The surface this nanobody covers on its target, an antibiotic biosynthesis monooxygenase from Bacteroidota, runs from a charged helix onto a neighbouring strand, beside a loop bearing a phenylalanine. All structures here, and all verdicts on whether binding rises, falls or holds, are computed rather than measured.

Target: MDNQNKFTIIYSFKIFDNKDIEFIQCWKELTELIYKFEGSYGSKLHKVNDNLFIAYAQWPNKDVFNQSGNNLPKTANSLRQKMRECCVEIKKEFEMNSIVIDLLSDKQYNDI

Starting binder: EVQLVESGGGLVQAGGSLRLSCVASGITLSGKTLAWYRQPPGNERDWVATIRDSSTYYADSVKGRFTVSRDNAKNTLYLQMNSLEPEDTATYYCWDVGNEIWGQGTLVTVSS

Structure prediction before any mutation:
Amino acid sequence: MDNQNKFTIIYSFKIFDNKDIEFIQCWKELTELIYKFEGSYGSKLHKVNDNLFIAYAQWPNKDVFNQSGNNLPKTANSLRQKMRECCVEIKKEFEMNSIVIDLLSDKQYNDI
Amino acid sequence: EVQLVESGGGLVQAGGSLRLSCVASGITLSGKTLAWYRQPPGNERDWVATIRDSSTYYADSVKGRFTVSRDNAKNTLYLQMNSLEPEDTATYYCWDVGNEIWGQGTLVTVSS
């Protein structure tokens, strides 16, 4: 029952004009460091438009999430600052304590 | 020591106006991305406005009524609030986005 213990978060990122490419690069690099050093299960970044992005992030539990940021290398500080400077607003839209049902597939039904 | 100090809050009748100020010490505001947030009683902090260089951005609920600006010579961020409504009642905070520094807040109460 691994899904019942996962902690997941949806973030929204409102981006300044012409800052989307820099935002994506900083977000990617920072997220890779968080995965490597802070015990996350990773994240997906979705583009709504050039000024709005949504991230879905997974963690083992809320305690691991709440203690994140303590083990990152010093290079993460500048990445975090650069990423935040691309954003008009960063908002934590939802905290979700479990994955109830997961029916995602990478294949269409008729391609199985 | 780095501080952001808000002032200009108070009691005002609906339809009235206030101008909030945020004076920085220990840092220079020029070149920074700066924002106003507000926390209504018993609620979470909500984004109000962001300024970067000459570009300004507003939450839908305040667009057309509030104006964010800054005076680099005075190291001060402003929020001009017009056509105030009871729903604008909140503690208002200034925020240095990149350095993640909050002010102490100034209370605005809008009476009907």

Numbering is sequential along each chain, not by an antibody scheme. The target's helix supplies R80, Q81, R84 and E85, its strand V88, E89 and I90, and its loop F16 and K19. Every substitution is in the binder, made on the running best.

## Mutant 1

Does binding rise after R52D and G98V?

Result: No, it is predicted to fall sharply. In CDR2, R52 rests against target F16 and hydrogen-bonds to the E85 backbone, while G98 in CDR3 grazes the helix. The mutant has no reliable pose, and either substitution could be responsible.

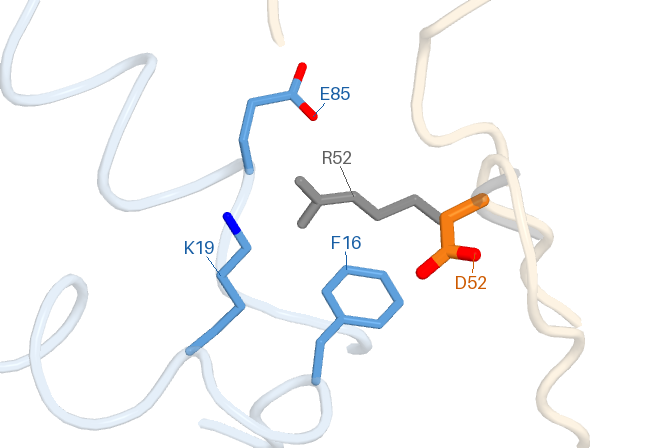
R52D overlaid on the earlier pose, with the old side chain gray, the new orange, and target F16, K19 and E85 blue. In every panel, a dashed line is a polar contact in that particular model; the text follows the consensus of the predictions, so the two can differ.

## Mutant 2

Is the R52S, E100L mutant a stronger or weaker binder than the running best?

Result: Much weaker, by prediction. Serine lacks arginine's reach, and leucine cannot replace the salt bridges from E100 in CDR3 to target R80 and R84. Either loss might explain why no convincing pose emerges.

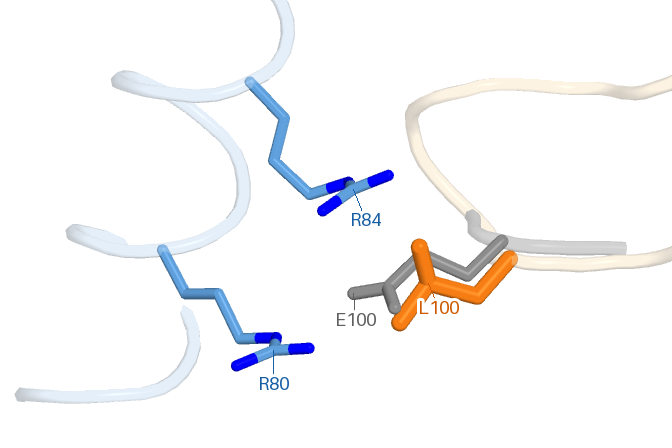
E100L overlaid on the earlier pose, with target R80 and R84.

## Mutant 3

Is binding lower or higher after Y57D?

Result: Lower, in the model, with an uncertain pose. Y57 in CDR2 lies against target F16 and V88, and a short, charged aspartate probably covers that hydrophobic patch poorly.

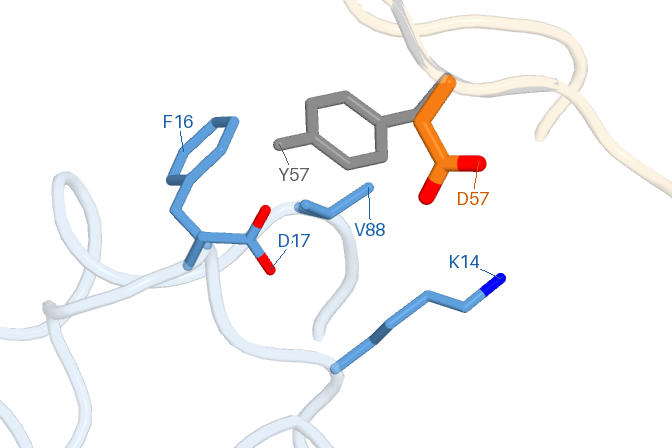
Y57D overlaid on the earlier pose, with target K14, F16, D17 and V88.

## Mutant 4

Does the T56I mutant bind more tightly or more loosely?

Result: More tightly, as computed. Neither threonine nor isoleucine at this CDR2 position touches the target consistently, so the contacts leave the gain unexplained. T56I is carried forward.

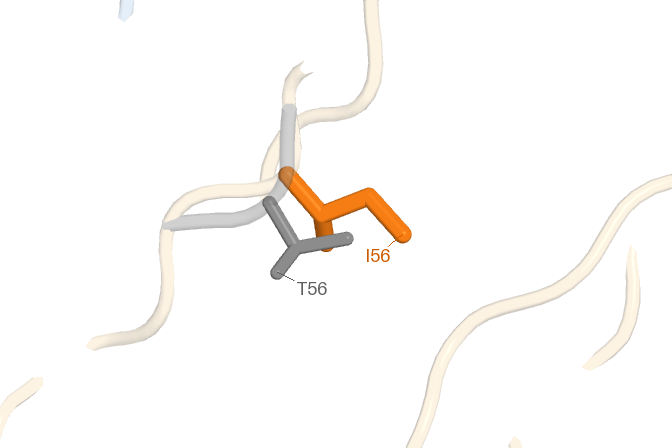
T56I, with no target residue near enough to draw.

## Mutant 5

Would you expect G98D to strengthen, weaken or preserve binding?

Result: It weakens it greatly, by this estimate, leaving no dependable pose. Binder G98 skims target Q81 and E85. Aspartate may crowd the helix, repel E85 or restrict a backbone that needs glycine's flexibility.

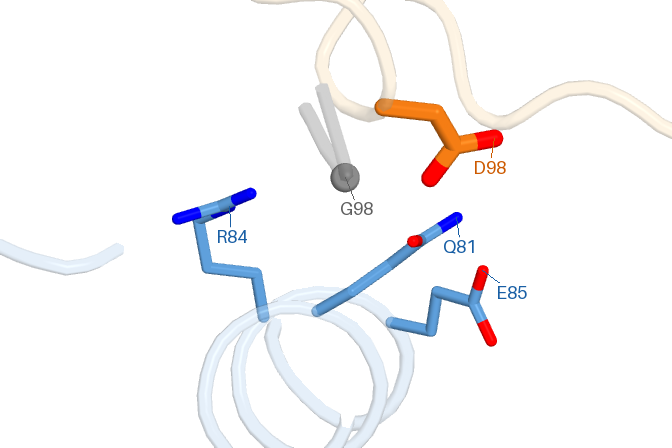
G98D, with target Q81, R84 and E85.

## Mutant 6

Does binding rise after Y57L and V97M?

Result: Yes, it is predicted to rise. L57 still covers target F16 and V88. In CDR3, M97 keeps valine's packing and backbone hydrogen bond with target R84, and its longer chain reaches I90. Binder T33 also gains packing and a backbone hydrogen bond with target E85. The extra hydrophobic contact may help, though the credit cannot be divided. Both substitutions are kept.

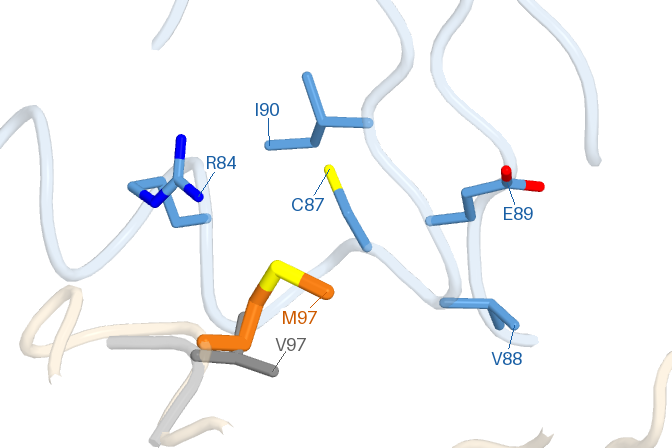
V97M, with target R84, C87, V88, E89 and I90.

## Mutant 7

Is the T33F mutant stronger or weaker than the running best?

Result: Far weaker, in the model, with no settled pose. T33 in CDR1 fits against target F16 and E85 and hydrogen-bonds to the E85 backbone. Phenylalanine has no hydroxyl and is probably too bulky here.

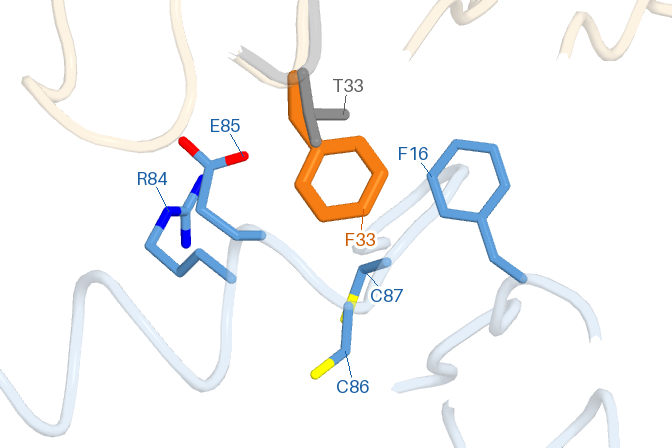
T33F overlaid on the earlier pose, with target F16, R84 and E85.

## Mutant 8

Is binding lower or higher after M97F and E100K?

Result: Predicted binding is much lower, and the pose is unresolved. Lysine would put positive charge where glutamate pairs with target R80 and R84. That is a plausible cause, although the rigid ring replacing M97 may contribute.

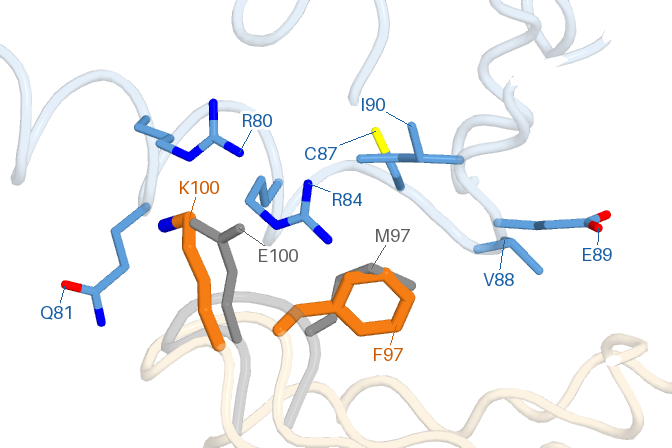
M97F and E100K overlaid on the earlier pose, with target R80, R84 and I90.

## Mutant 9

Does the K32R, L57E mutant bind more tightly or more loosely?

Result: Neither; it is expected to bind about as well. Position 32 in CDR1 only brushes the helix, before and after. E57 keeps target V88 but loses F16, and binder N99 loses its hydrogen bond to target Q81. Glutamate's longer chain may preserve packing that aspartate could not, though the backgrounds differ. Neither substitution is kept.

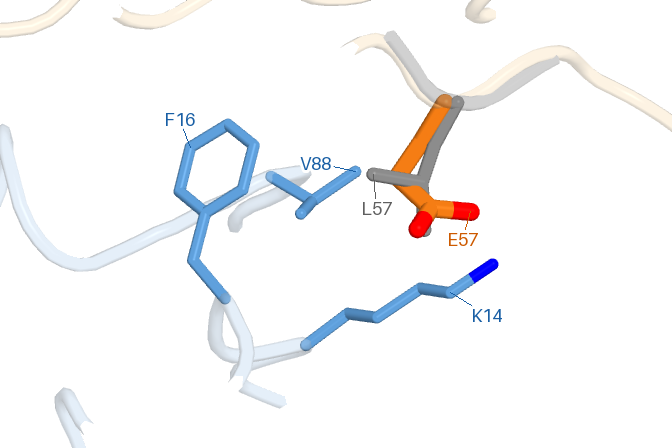
L57E, with target K14, F16 and V88.

## Mutant 10

Do R52Y and E100D strengthen, weaken or preserve binding?

Result: They weaken it greatly, by this estimate. Y52 keeps target F16 but loses K19 and the hydrogen bond to the E85 backbone. The shorter D100 pairs with target R84 but no longer R80. Binder M97 also leaves R84, and new contacts with target C87 and V88 apparently do not compensate.

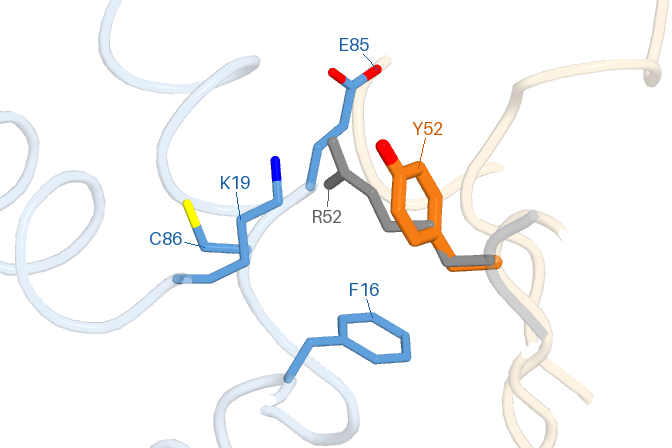
R52Y, with target F16, K19, E85 and C86.

## Mutant 11

Does binding rise after G98Q?

Result: No, computed binding drops steeply, and no trustworthy pose remains. Glutamine is neutral, so charge alone cannot explain the trouble here. Limited room beside the target helix, or a need for glycine's flexibility, seems likelier.

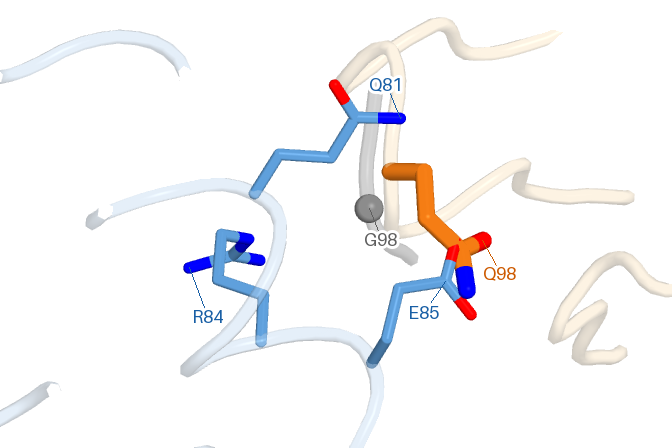
G98Q overlaid on the earlier pose, with target Q81, R84 and E85.

## Mutant 12

Is the L57V, N99Q mutant stronger or weaker than the running best?

Result: Stronger, by prediction. The smaller V57 still meets target F16 and V88, while Q99 in CDR3 only grazes Q81, giving up asparagine's hydrogen bond. These contacts do not explain the gain or assign it to either substitution. Both are carried forward.

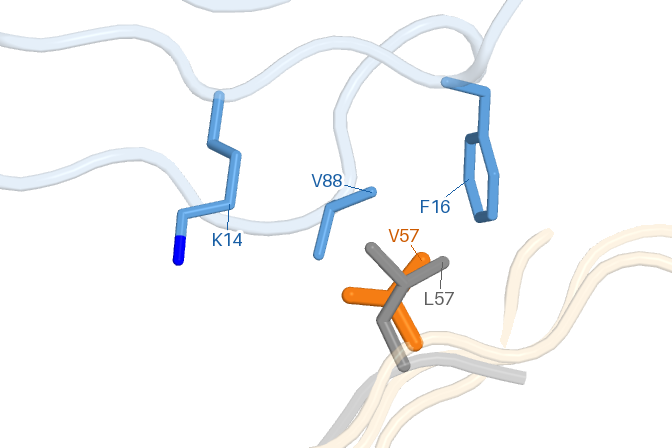
L57V, with target K14, F16 and V88.

## Mutant 13

Is binding lower or higher after W95Q?

Result: Neither; it is essentially the same in the model. Both side chains at this CDR3 position scarcely reach target R84. Binder W47 gains a hydrogen bond to the target's V88 backbone while M97 loses I90, perhaps an even trade. W95 stays.

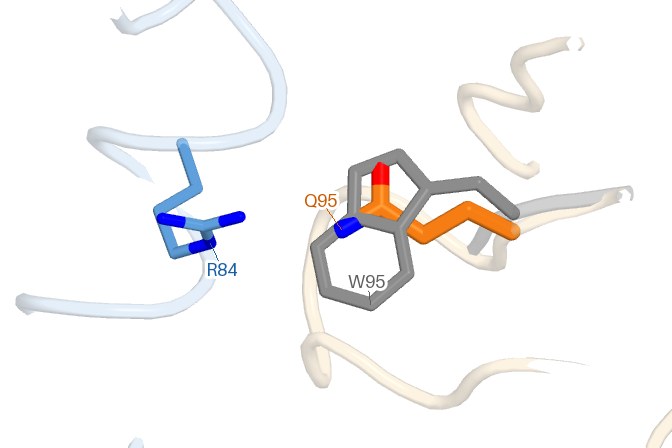
W95Q, with target R84.

## Mutant 14

Does the G98R mutant bind more tightly or more loosely?

Result: More loosely, as computed. Arginine hydrogen-bonds to target Q81 and lies against Q81 and E85, and binder T33 and R52 add contacts with E85. However, R52 loses target K19 and M97 loses I90, suggesting that accommodating a side chain here shifts the binder.

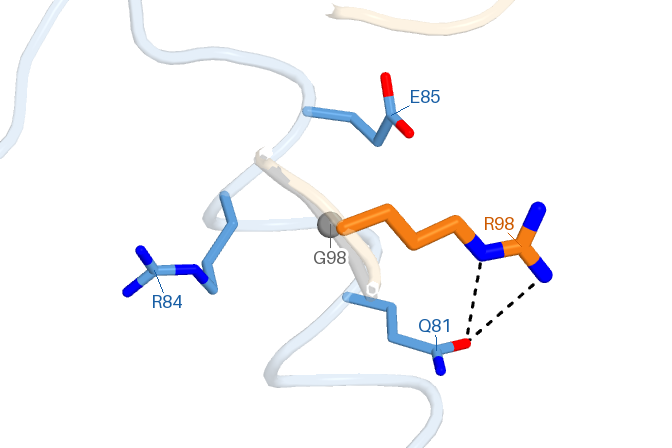
G98R, with target Q81, R84 and E85.

## Mutant 15

Do S55R and G98R together strengthen, weaken or preserve binding?

Result: They weaken it greatly, by this estimate. In CDR2, R55 keeps serine's contact with target F16 and adds a salt bridge to D17, while R98 forms one with E85. Yet binder T33 loses its packing on E85, and R52 loses K19. Since G98R alone costs less, S55R appears to add harm despite its salt bridge.

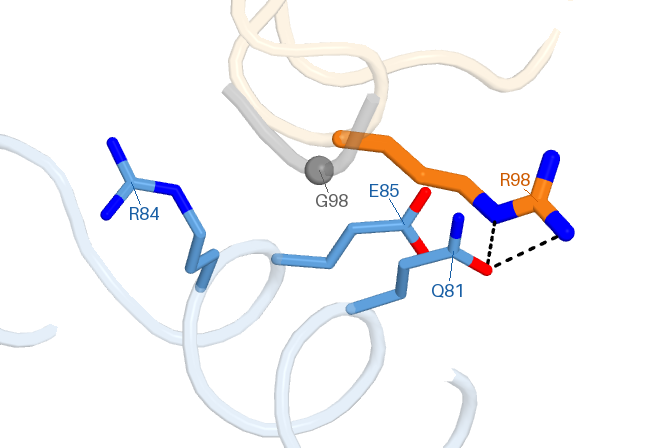
G98R in the double mutant, with target Q81, R84 and E85.

## Mutant 16

Does binding rise after M97Y?

Result: No, it is predicted to fall. Tyrosine retains the contacts with target R84 and I90, adds V88 and E89, and hydrogen-bonds to the I90 backbone. These contacts do not explain the decline; perhaps flexible methionine fits with less strain.

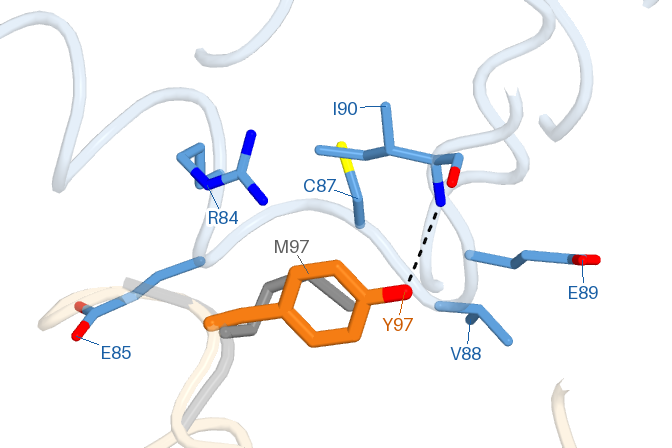
M97Y, with target R84, V88, E89 and I90.

## Mutant 17

Is the T50M, Q99I mutant stronger or weaker than the running best?

Result: Much weaker, by prediction, with no credible pose. T50 in CDR2 touches target F16 and V88 and hydrogen-bonds to the V88 backbone, whereas Q99 hardly meets the target. Replacing the small hydroxyl-bearing residue with methionine is the likelier cause, but it is not tested alone.

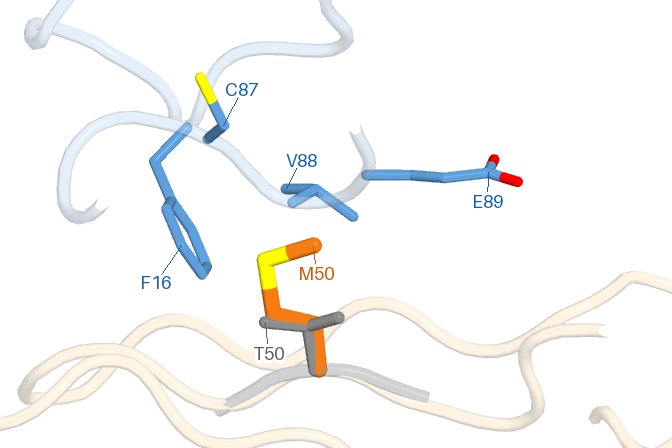
T50M overlaid on the earlier pose, with target F16, C87, V88 and E89.

## What the target wants

The best design overall is mutant 12, carrying T56I, Y57V, V97M and N99Q. It is predicted to bind far better than the start, with a confidently modelled interface.

Final binder: EVQLVESGGGLVQAGGSLRLSCVASGITLSGKTLAWYRQPPGNERDWVATIRDSSIVYADSVKGRFTVSRDNAKNTLYLQMNSLEPEDTATYYCWDMGQEIWGQGTLVTVSS

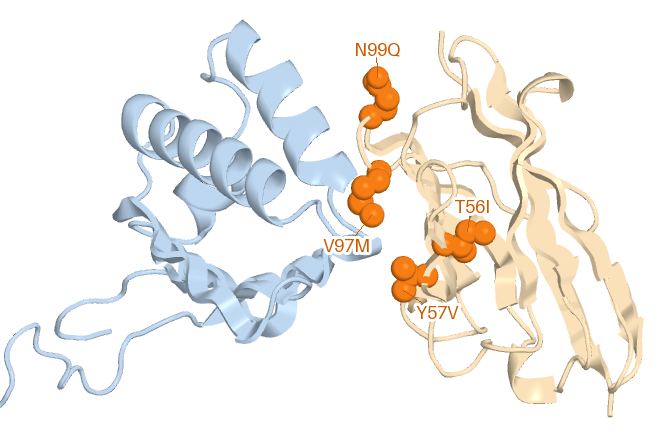
The final complex, with the target pale blue, the binder pale orange, and side chains that differ from the start as orange spheres.

Around target F16 and V88, the predictions favor a modest hydrophobic residue at binder position 57, with framework W47 against target V88 and E89. They favor keeping the small T33 and T50 and the long R52, which hydrogen-bond to the target backbone at E85 or V88. Along the helix, they favor flexible methionine at binder 97, spanning target R84 and I90, glycine at 98, and glutamate at 100, long enough to reach both R80 and R84. Isoleucine at 56 helps for reasons the contacts do not show. The evidence for positions 50, 52 and 100, and for M97 and V57, comes largely from paired substitutions, so it is less certain.

The predictions argue against bulk at binder 33, aspartate at 57, aromatic rings at 97, arginine at 55 alongside R98, and every replacement tried for G98. On this surface, extra hydrogen bonds and salt bridges do not by themselves bring stronger predicted binding.